A tryptophan in a surface loop was the most distinctive residue of this site on a rhodanese domain-containing protein from Pseudomonadota. The design set against it was a helical minibinder of 88 residues. All structures and outcomes below came from a structural model, so they are plausible predictions that no experiment has checked.

Target sequence: MTFATNIARTGALLAGLAYAALGLAQQAAPERLRLVGQETEFVAETAQGKVVITRVLTPCAKVKGWLQPLVPVPGVVPITEVELLGFYKDPEAMLVDMREPEWFVKATIPGAVNIPYTEVASRLGELGCAKTGKGWDCAKARKVVAFCNGPMCPQSPTAITAMVREGFPAGRIYYYRGGMFDWEGLGLTTVEGDL

Starting binder: SSEFQEKLDEFLDKLYNRLKKYGVIDEDEFDVLRNMLEEIGEPDEEELEYLIDILYDFVKYRSGDKDLAEKEKKAMLKLMKEFFKEVQ

At the start, the binder's second and third helices gathered Met36, Leu37, Ile40, Tyr50, Leu51 and Ile54 around that tryptophan, target Trp66. Acidic binder residues paired with target Arg34, Lys62 and Arg165, while the third helix also ran past target Glu100, Tyr117 and Thr118.

Every swap was made in the binder. Each variant was built on the best design so far, called the reference, and replaced it only if superior by the score.

## Variant 1: Asp28 and Glu29

Together, p.Asp28Ser and p.Glu29Met gave a predicted loss against the starting design. In the second helix, Asp28 had formed a salt bridge with target Arg165, which Glu29 only grazed. The variant could not be placed reliably on the target. Removing negative charge beside an arginine was a plausible cause, though the two swaps were not separated.

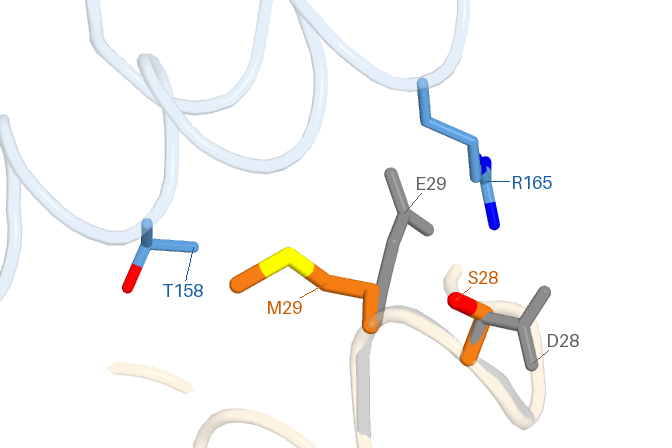
Swaps p.Asp28Ser and p.Glu29Met are overlaid on the reference pose near target Thr158 and Arg165, with old side chains gray, new ones orange and target residues blue. Each close-up shows one of several predicted models, with close polar atoms joined by dashes; a bond that most other predictions lack is treated as absent in the text.

## Variant 2: Met36

With p.Met36Leu, predicted binding was reduced. Methionine had reached from the second helix to target Trp66, Pro154 and Pro157, whereas the leucine variant had no dependable pose. Leucine is similarly hydrophobic but branched and less flexible, so its shape may have fitted this space poorly.

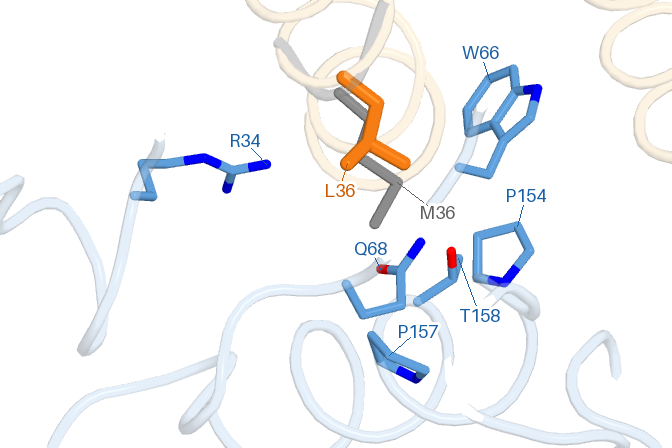
Swap p.Met36Leu is shown among target Trp66, Gln68, Pro154 and Pro157.

## Variant 3: Met36 and Glu39

Combining p.Met36Phe with p.Glu39Lys produced a large predicted loss. Glu39, a helical turn beyond Met36, had rested against target Leu33 and Arg34, making a salt bridge to the arginine and a hydrogen bond to its backbone. The new binding geometry was uncertain. A rigid ring could have crowded target Trp66, and lysine could have repelled Arg34, but their shares of the loss were unknown.

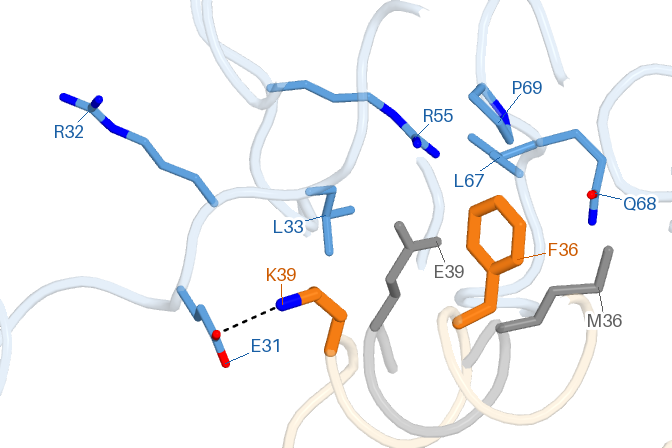
Swaps p.Met36Phe and p.Glu39Lys appear with target Leu33, Arg55, Leu67 and Gln68.

## Variant 4: Met36

The swap p.Met36Ser was far superior by the score, and this variant became the reference. Serine kept contact with target Trp66, gave up the prolines and hydrogen-bonded to target Gln68. The binder also shifted, bringing its Asp26, Asp28 and Glu29 against target Arg165, Thr161 and Thr158, respectively.

A small polar side chain probably let the second helix settle in a way that bulkier hydrophobic ones did not. A residue with extensive contacts of its own can still hinder those of its neighbours.

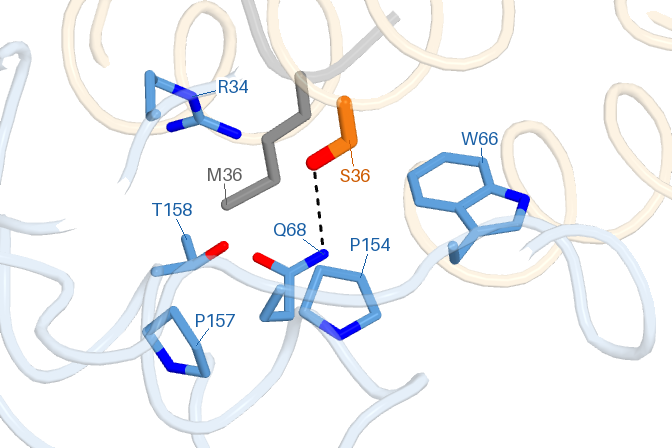
Swap p.Met36Ser is drawn with target Trp66, Gln68, Pro154 and Thr158.

## Variant 5: Leu51

Introducing p.Leu51Phe was predicted to be damaging. Both side chains lay against target Trp66 from the third helix, so the contacts did not explain the difference. The larger ring may have been harder to accommodate.

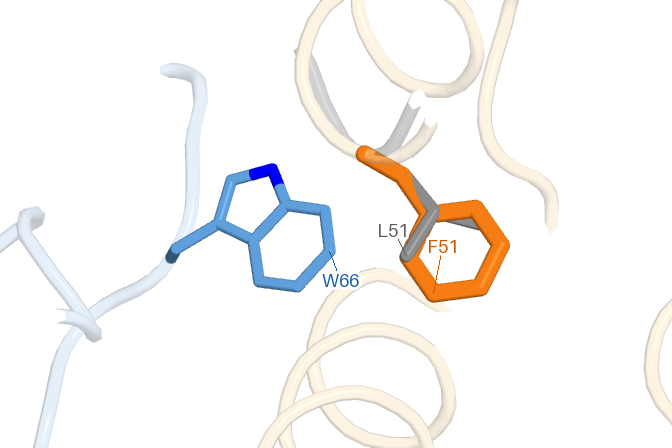
Swap p.Leu51Phe is shown beside target Trp66.

## Variant 6: Asp57 and Phe58

Predicted binding was greatly reduced by p.Asp57Arg with p.Phe58Thr. In the third helix, Asp57 had hydrogen-bonded to target Tyr117 while lying near the like charge of target Glu100. Phe58 had covered target Tyr117, Thr118 and Thr158.

Arginine made a salt bridge with Glu100 but left Tyr117. Threonine hydrogen-bonded to Tyr117 and touched Thr118, against which binder Arg62 now also rested, but it did not reach Thr158. Lost packing may have outweighed the better charge pairing, although neither swap could be blamed alone.

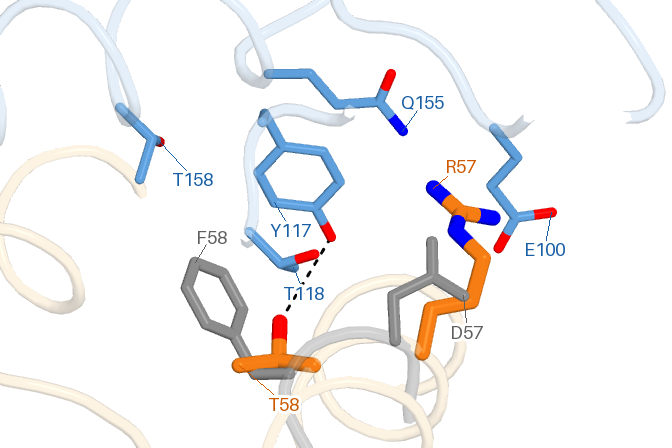
Swaps p.Asp57Arg and p.Phe58Thr appear with target Glu100, Tyr117, Thr118 and Thr158.

## Variant 7: Glu47

The p.Glu47Phe variant was far inferior by the score. In the reference, this glutamate early in the third helix only brushed target Lys62, Gly65 and Trp66. With phenylalanine, no trustworthy pose emerged. Such light contacts hardly explained so large an effect, but a bulky nonpolar ring may have been ill suited to the polar edge of this loop.

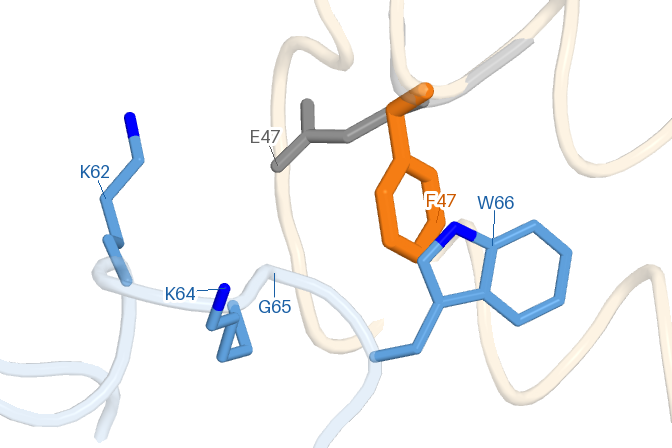
Swap p.Glu47Phe is superimposed on the reference pose near target Lys62, Gly65 and Trp66.

## Variant 8: Tyr61

A predicted gain followed p.Tyr61Ser, which was carried forward. Tyrosine, late in the third helix, had leaned on target Thr118, whereas serine hydrogen-bonded to it. Threonine offers a hydroxyl as well as a methyl group, and a short polar partner apparently suited it better here than a large ring.

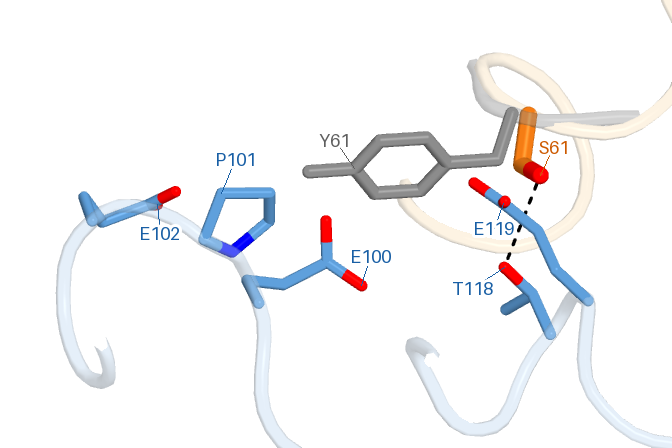
Swap p.Tyr61Ser is shown with target Glu100, Pro101, Thr118 and Glu119.

## Variant 9: Asp57

After p.Asp57Asn, predicted binding was essentially unchanged, and the reference kept aspartate. Asparagine removed the like-charge pairing with target Glu100 and preserved the hydrogen bond to target Tyr117, but no longer packed against that tyrosine. These effects may have cancelled, or each may have been small.

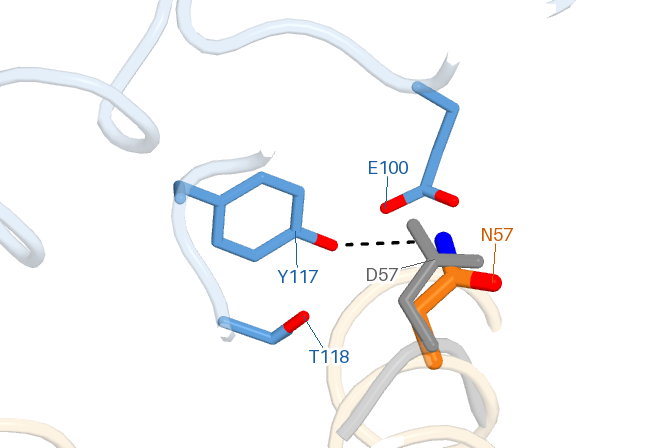
Swap p.Asp57Asn is drawn beside target Glu100, Tyr117 and Thr118.

## Variant 10: Asp26 and Glu47

The pair p.Asp26Lys and p.Glu47Gln improved predicted binding, and both entered the reference. In the loop before the second helix, lysine stayed against target Arg165 without aspartate's salt bridge, and binder Glu29 now formed one with that arginine.

Glu47 had by this stage been forming a salt bridge with target Lys62. Glutamine instead hydrogen-bonded to the Lys62 backbone, lay against target Trp66 and made a backbone hydrogen bond to it. Binder Ile40 also gained contact with target Gly65. A closer fit to the tryptophan loop was a reasonable explanation, but neither swap was tested alone.

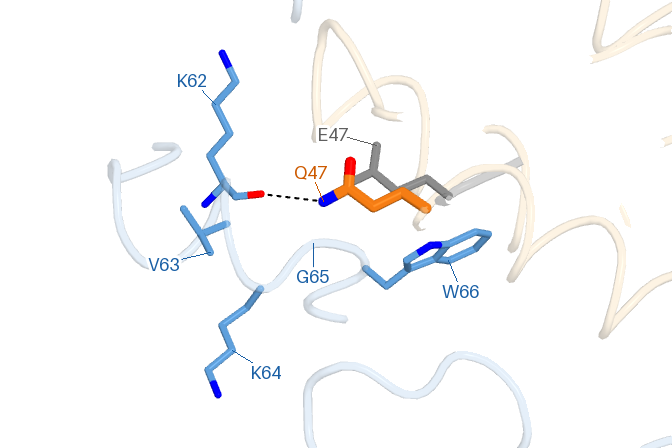
Swap p.Glu47Gln appears along the target stretch from Lys62 to Trp66.

## Variant 11: Asp57

On the updated reference, p.Asp57Asn was predicted to be tolerated, with no advantage, and was not retained. The amide again kept the hydrogen bond to target Tyr117 and removed the charge beside target Glu100. Binder Tyr50 also gained a hydrogen bond to target Gln155, showing that an added contact need not yield a predicted gain.

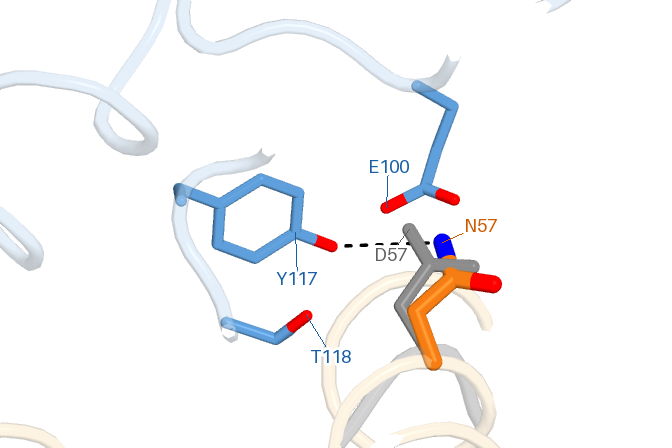
Swap p.Asp57Asn is shown near target Glu100, Tyr117 and Thr118.

## Variant 12: Ile54

The p.Ile54Leu variant was about level by the score, so isoleucine stayed. Both residues, midway along the third helix, touched target Tyr117 and made a backbone hydrogen bond to it. Leucine traded contact with target Pro154 for target Trp66 and Gln155. Either aliphatic shape seemed able to fill this space.

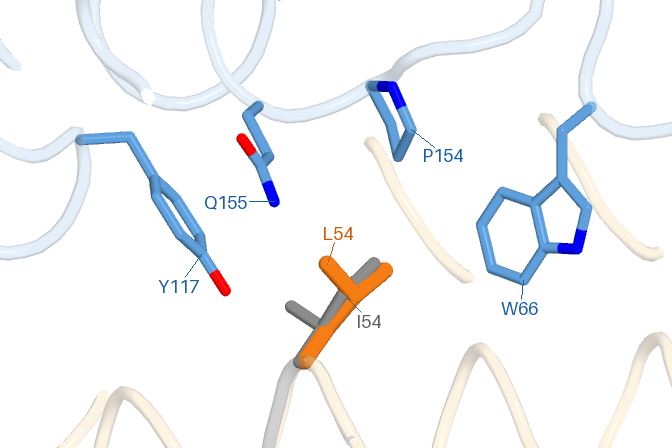
Swap p.Ile54Leu is drawn among target Trp66, Tyr117, Pro154 and Gln155.

## Variant 13: Asp28

Making p.Asp28Asn led to a predicted loss. Asparagine still lay against target Thr161 and Arg165, but the salt bridge disappeared. Binder Lys26 also lost its packing against Arg165, and binder Glu29 its salt bridge. Since aspartate and asparagine are nearly the same size, the charge at position 28 probably organized this whole cluster.

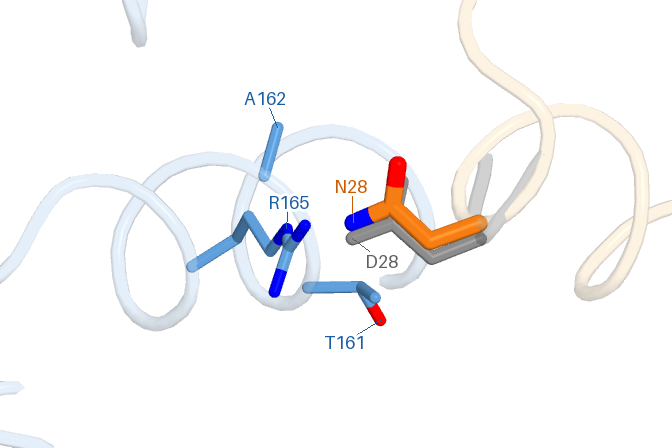
Swap p.Asp28Asn appears with target Thr161, Ala162 and Arg165.

## Variant 14: Glu38 and Leu51

A variant carrying p.Glu38Ala and p.Leu51Pro was inferior by the score. Glu38, in the second helix, had only skimmed target Ala29 and Pro30, and alanine made no lasting contact. Proline still met target Trp66, as leucine had. Elsewhere, packing was lost between binder Val32 and target Thr161, and between binder Asn35 and target Arg34. Proline lacks a backbone amide hydrogen and may have distorted the third helix, though its effect was not isolated.

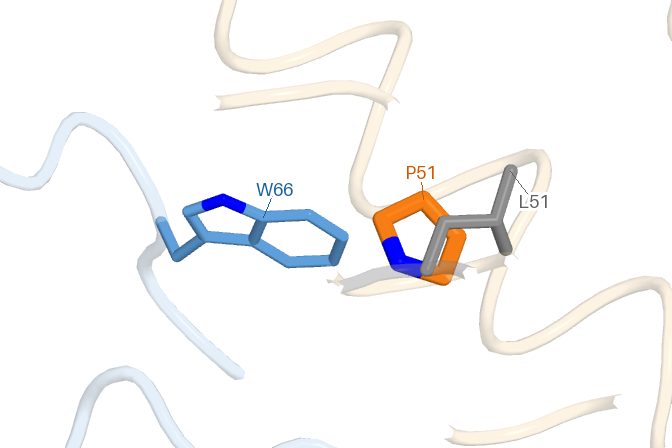
Swap p.Leu51Pro is shown next to target Trp66.

## Variant 15: Lys26 and Glu29

Jointly, p.Lys26Trp and p.Glu29Asn were predicted to be severely damaging. Tryptophan kept lysine's contact with target Arg165 and also reached target Ala121. Glu29 had lain against target Thr158 and Ala162 and paired with Arg165, while asparagine only hydrogen-bonded to the Thr158 backbone. Binder Gln47 also lost its backbone hydrogen bond to target Trp66. The result fitted a preference for acids near Arg165, although the new ring might also have disturbed the fit.

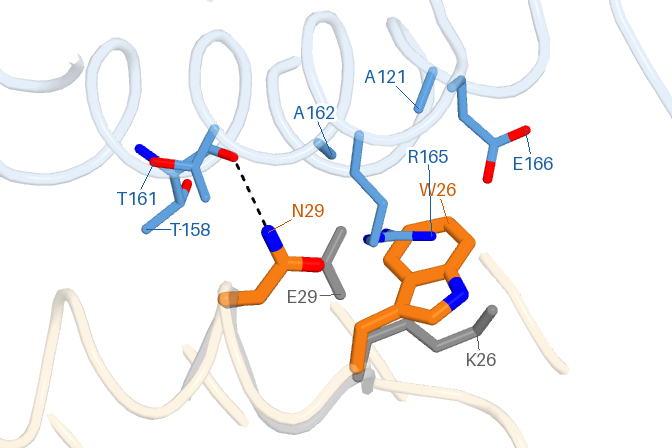
Swaps p.Lys26Trp and p.Glu29Asn are drawn with target Ala121, Thr158, Ala162 and Arg165.

## Variant 16: Glu39

Predicted binding was reduced with p.Glu39Tyr. Glutamate's contacts with target Leu33 and Arg34, including the salt bridge and hydrogen bond, gave way to a ring resting on target Arg55. The binder moved, and its Gln47 lost the backbone hydrogen bond to target Trp66. The carboxylate had probably helped hold the second helix in register.

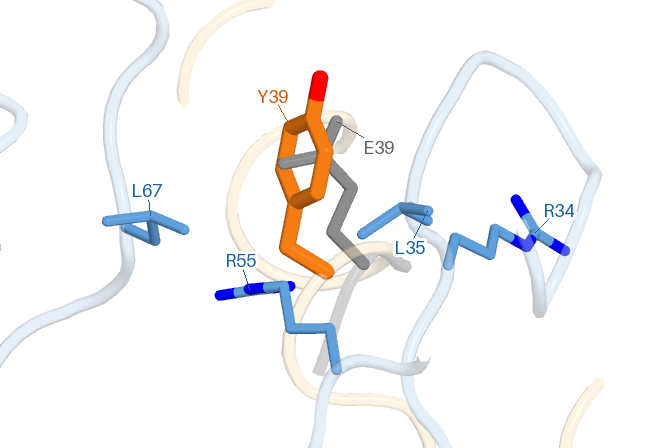
Swap p.Glu39Tyr is shown near target Arg34 and Arg55, with the previous binder overlaid on the new pose.

## Variant 17: Ile40

The swap p.Ile40Met left predicted binding about the same and was not carried forward. From the end of the second helix, both side chains covered target Gly65 and Trp66. Hydrophobic contact seemed to matter more here than exact shape.

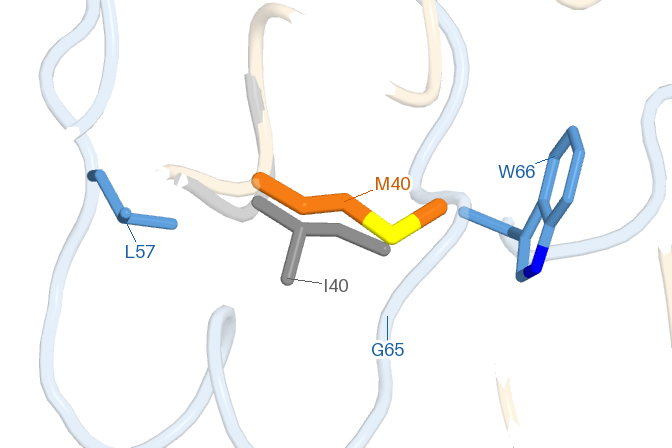
Swap p.Ile40Met appears beside target Leu57, Gly65 and Trp66.

## Variant 18: Ser2

With p.Ser2Lys there was no clear predicted gain or loss, and serine remained. Serine, in the first helix, had no persistent target contact, and lysine only grazed target Gln27 and Ala28. The position was probably too peripheral to matter much.

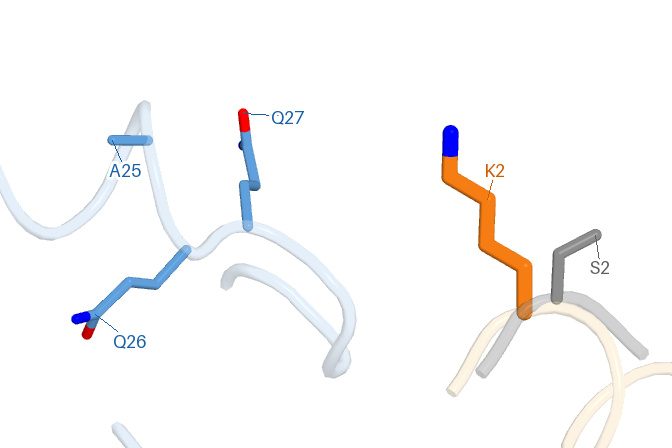
Swap p.Ser2Lys is drawn with target Ala25, Gln26 and Gln27.

## The best design and the target's preferences

Variant 10 was the best design overall, carrying p.Asp26Lys, p.Met36Ser, p.Glu47Gln and p.Tyr61Ser. It was far superior to the start by the score, and its interface was predicted with confidence.

Final binder: SSEFQEKLDEFLDKLYNRLKKYGVIKEDEFDVLRNSLEEIGEPDEEQLEYLIDILYDFVKSRSGDKDLAEKEKKAMLKLMKEFFKEVQ

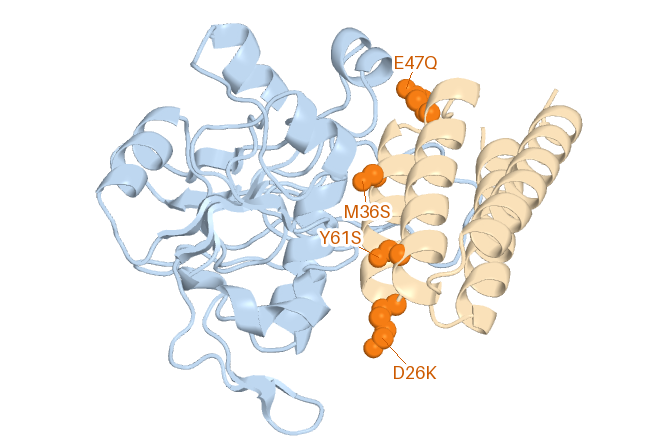
The final complex shows the target in pale blue and the binder in pale orange, with side chains that differ from the start as orange spheres.

Around target Trp66, the predictions favored a hydrophobic surround of binder Leu33, Leu37, Ile40, Tyr50 and Leu51, with a small polar residue at position 36 reaching target Gln68. Serine there gave the largest predicted gain. Glutamine at binder position 47 fitted the same loop, though it was only assessed together with Lys26. Methionine at 40 and leucine at 54 were tolerated.

Opposite the target's arginines, the predictions favored acids: binder Asp28 and probably Glu29 at Arg165, and binder Glu39 at Arg34. Along target Tyr117 and Thr118, they favored packing from binder Ile54 and Phe58, either aspartate or asparagine at 57, and a small hydrogen-bonding residue at 61.

The predictions argued against leucine or methionine at binder position 36, aromatic rings at 39, 47 or 51, and loss of the charge at 28. Phenylalanine at 36, lysine at 39, proline at 51 and the joint replacement of Asp57 and Phe58, or of Lys26 and Glu29, also looked best avoided, although that evidence came only from paired swaps.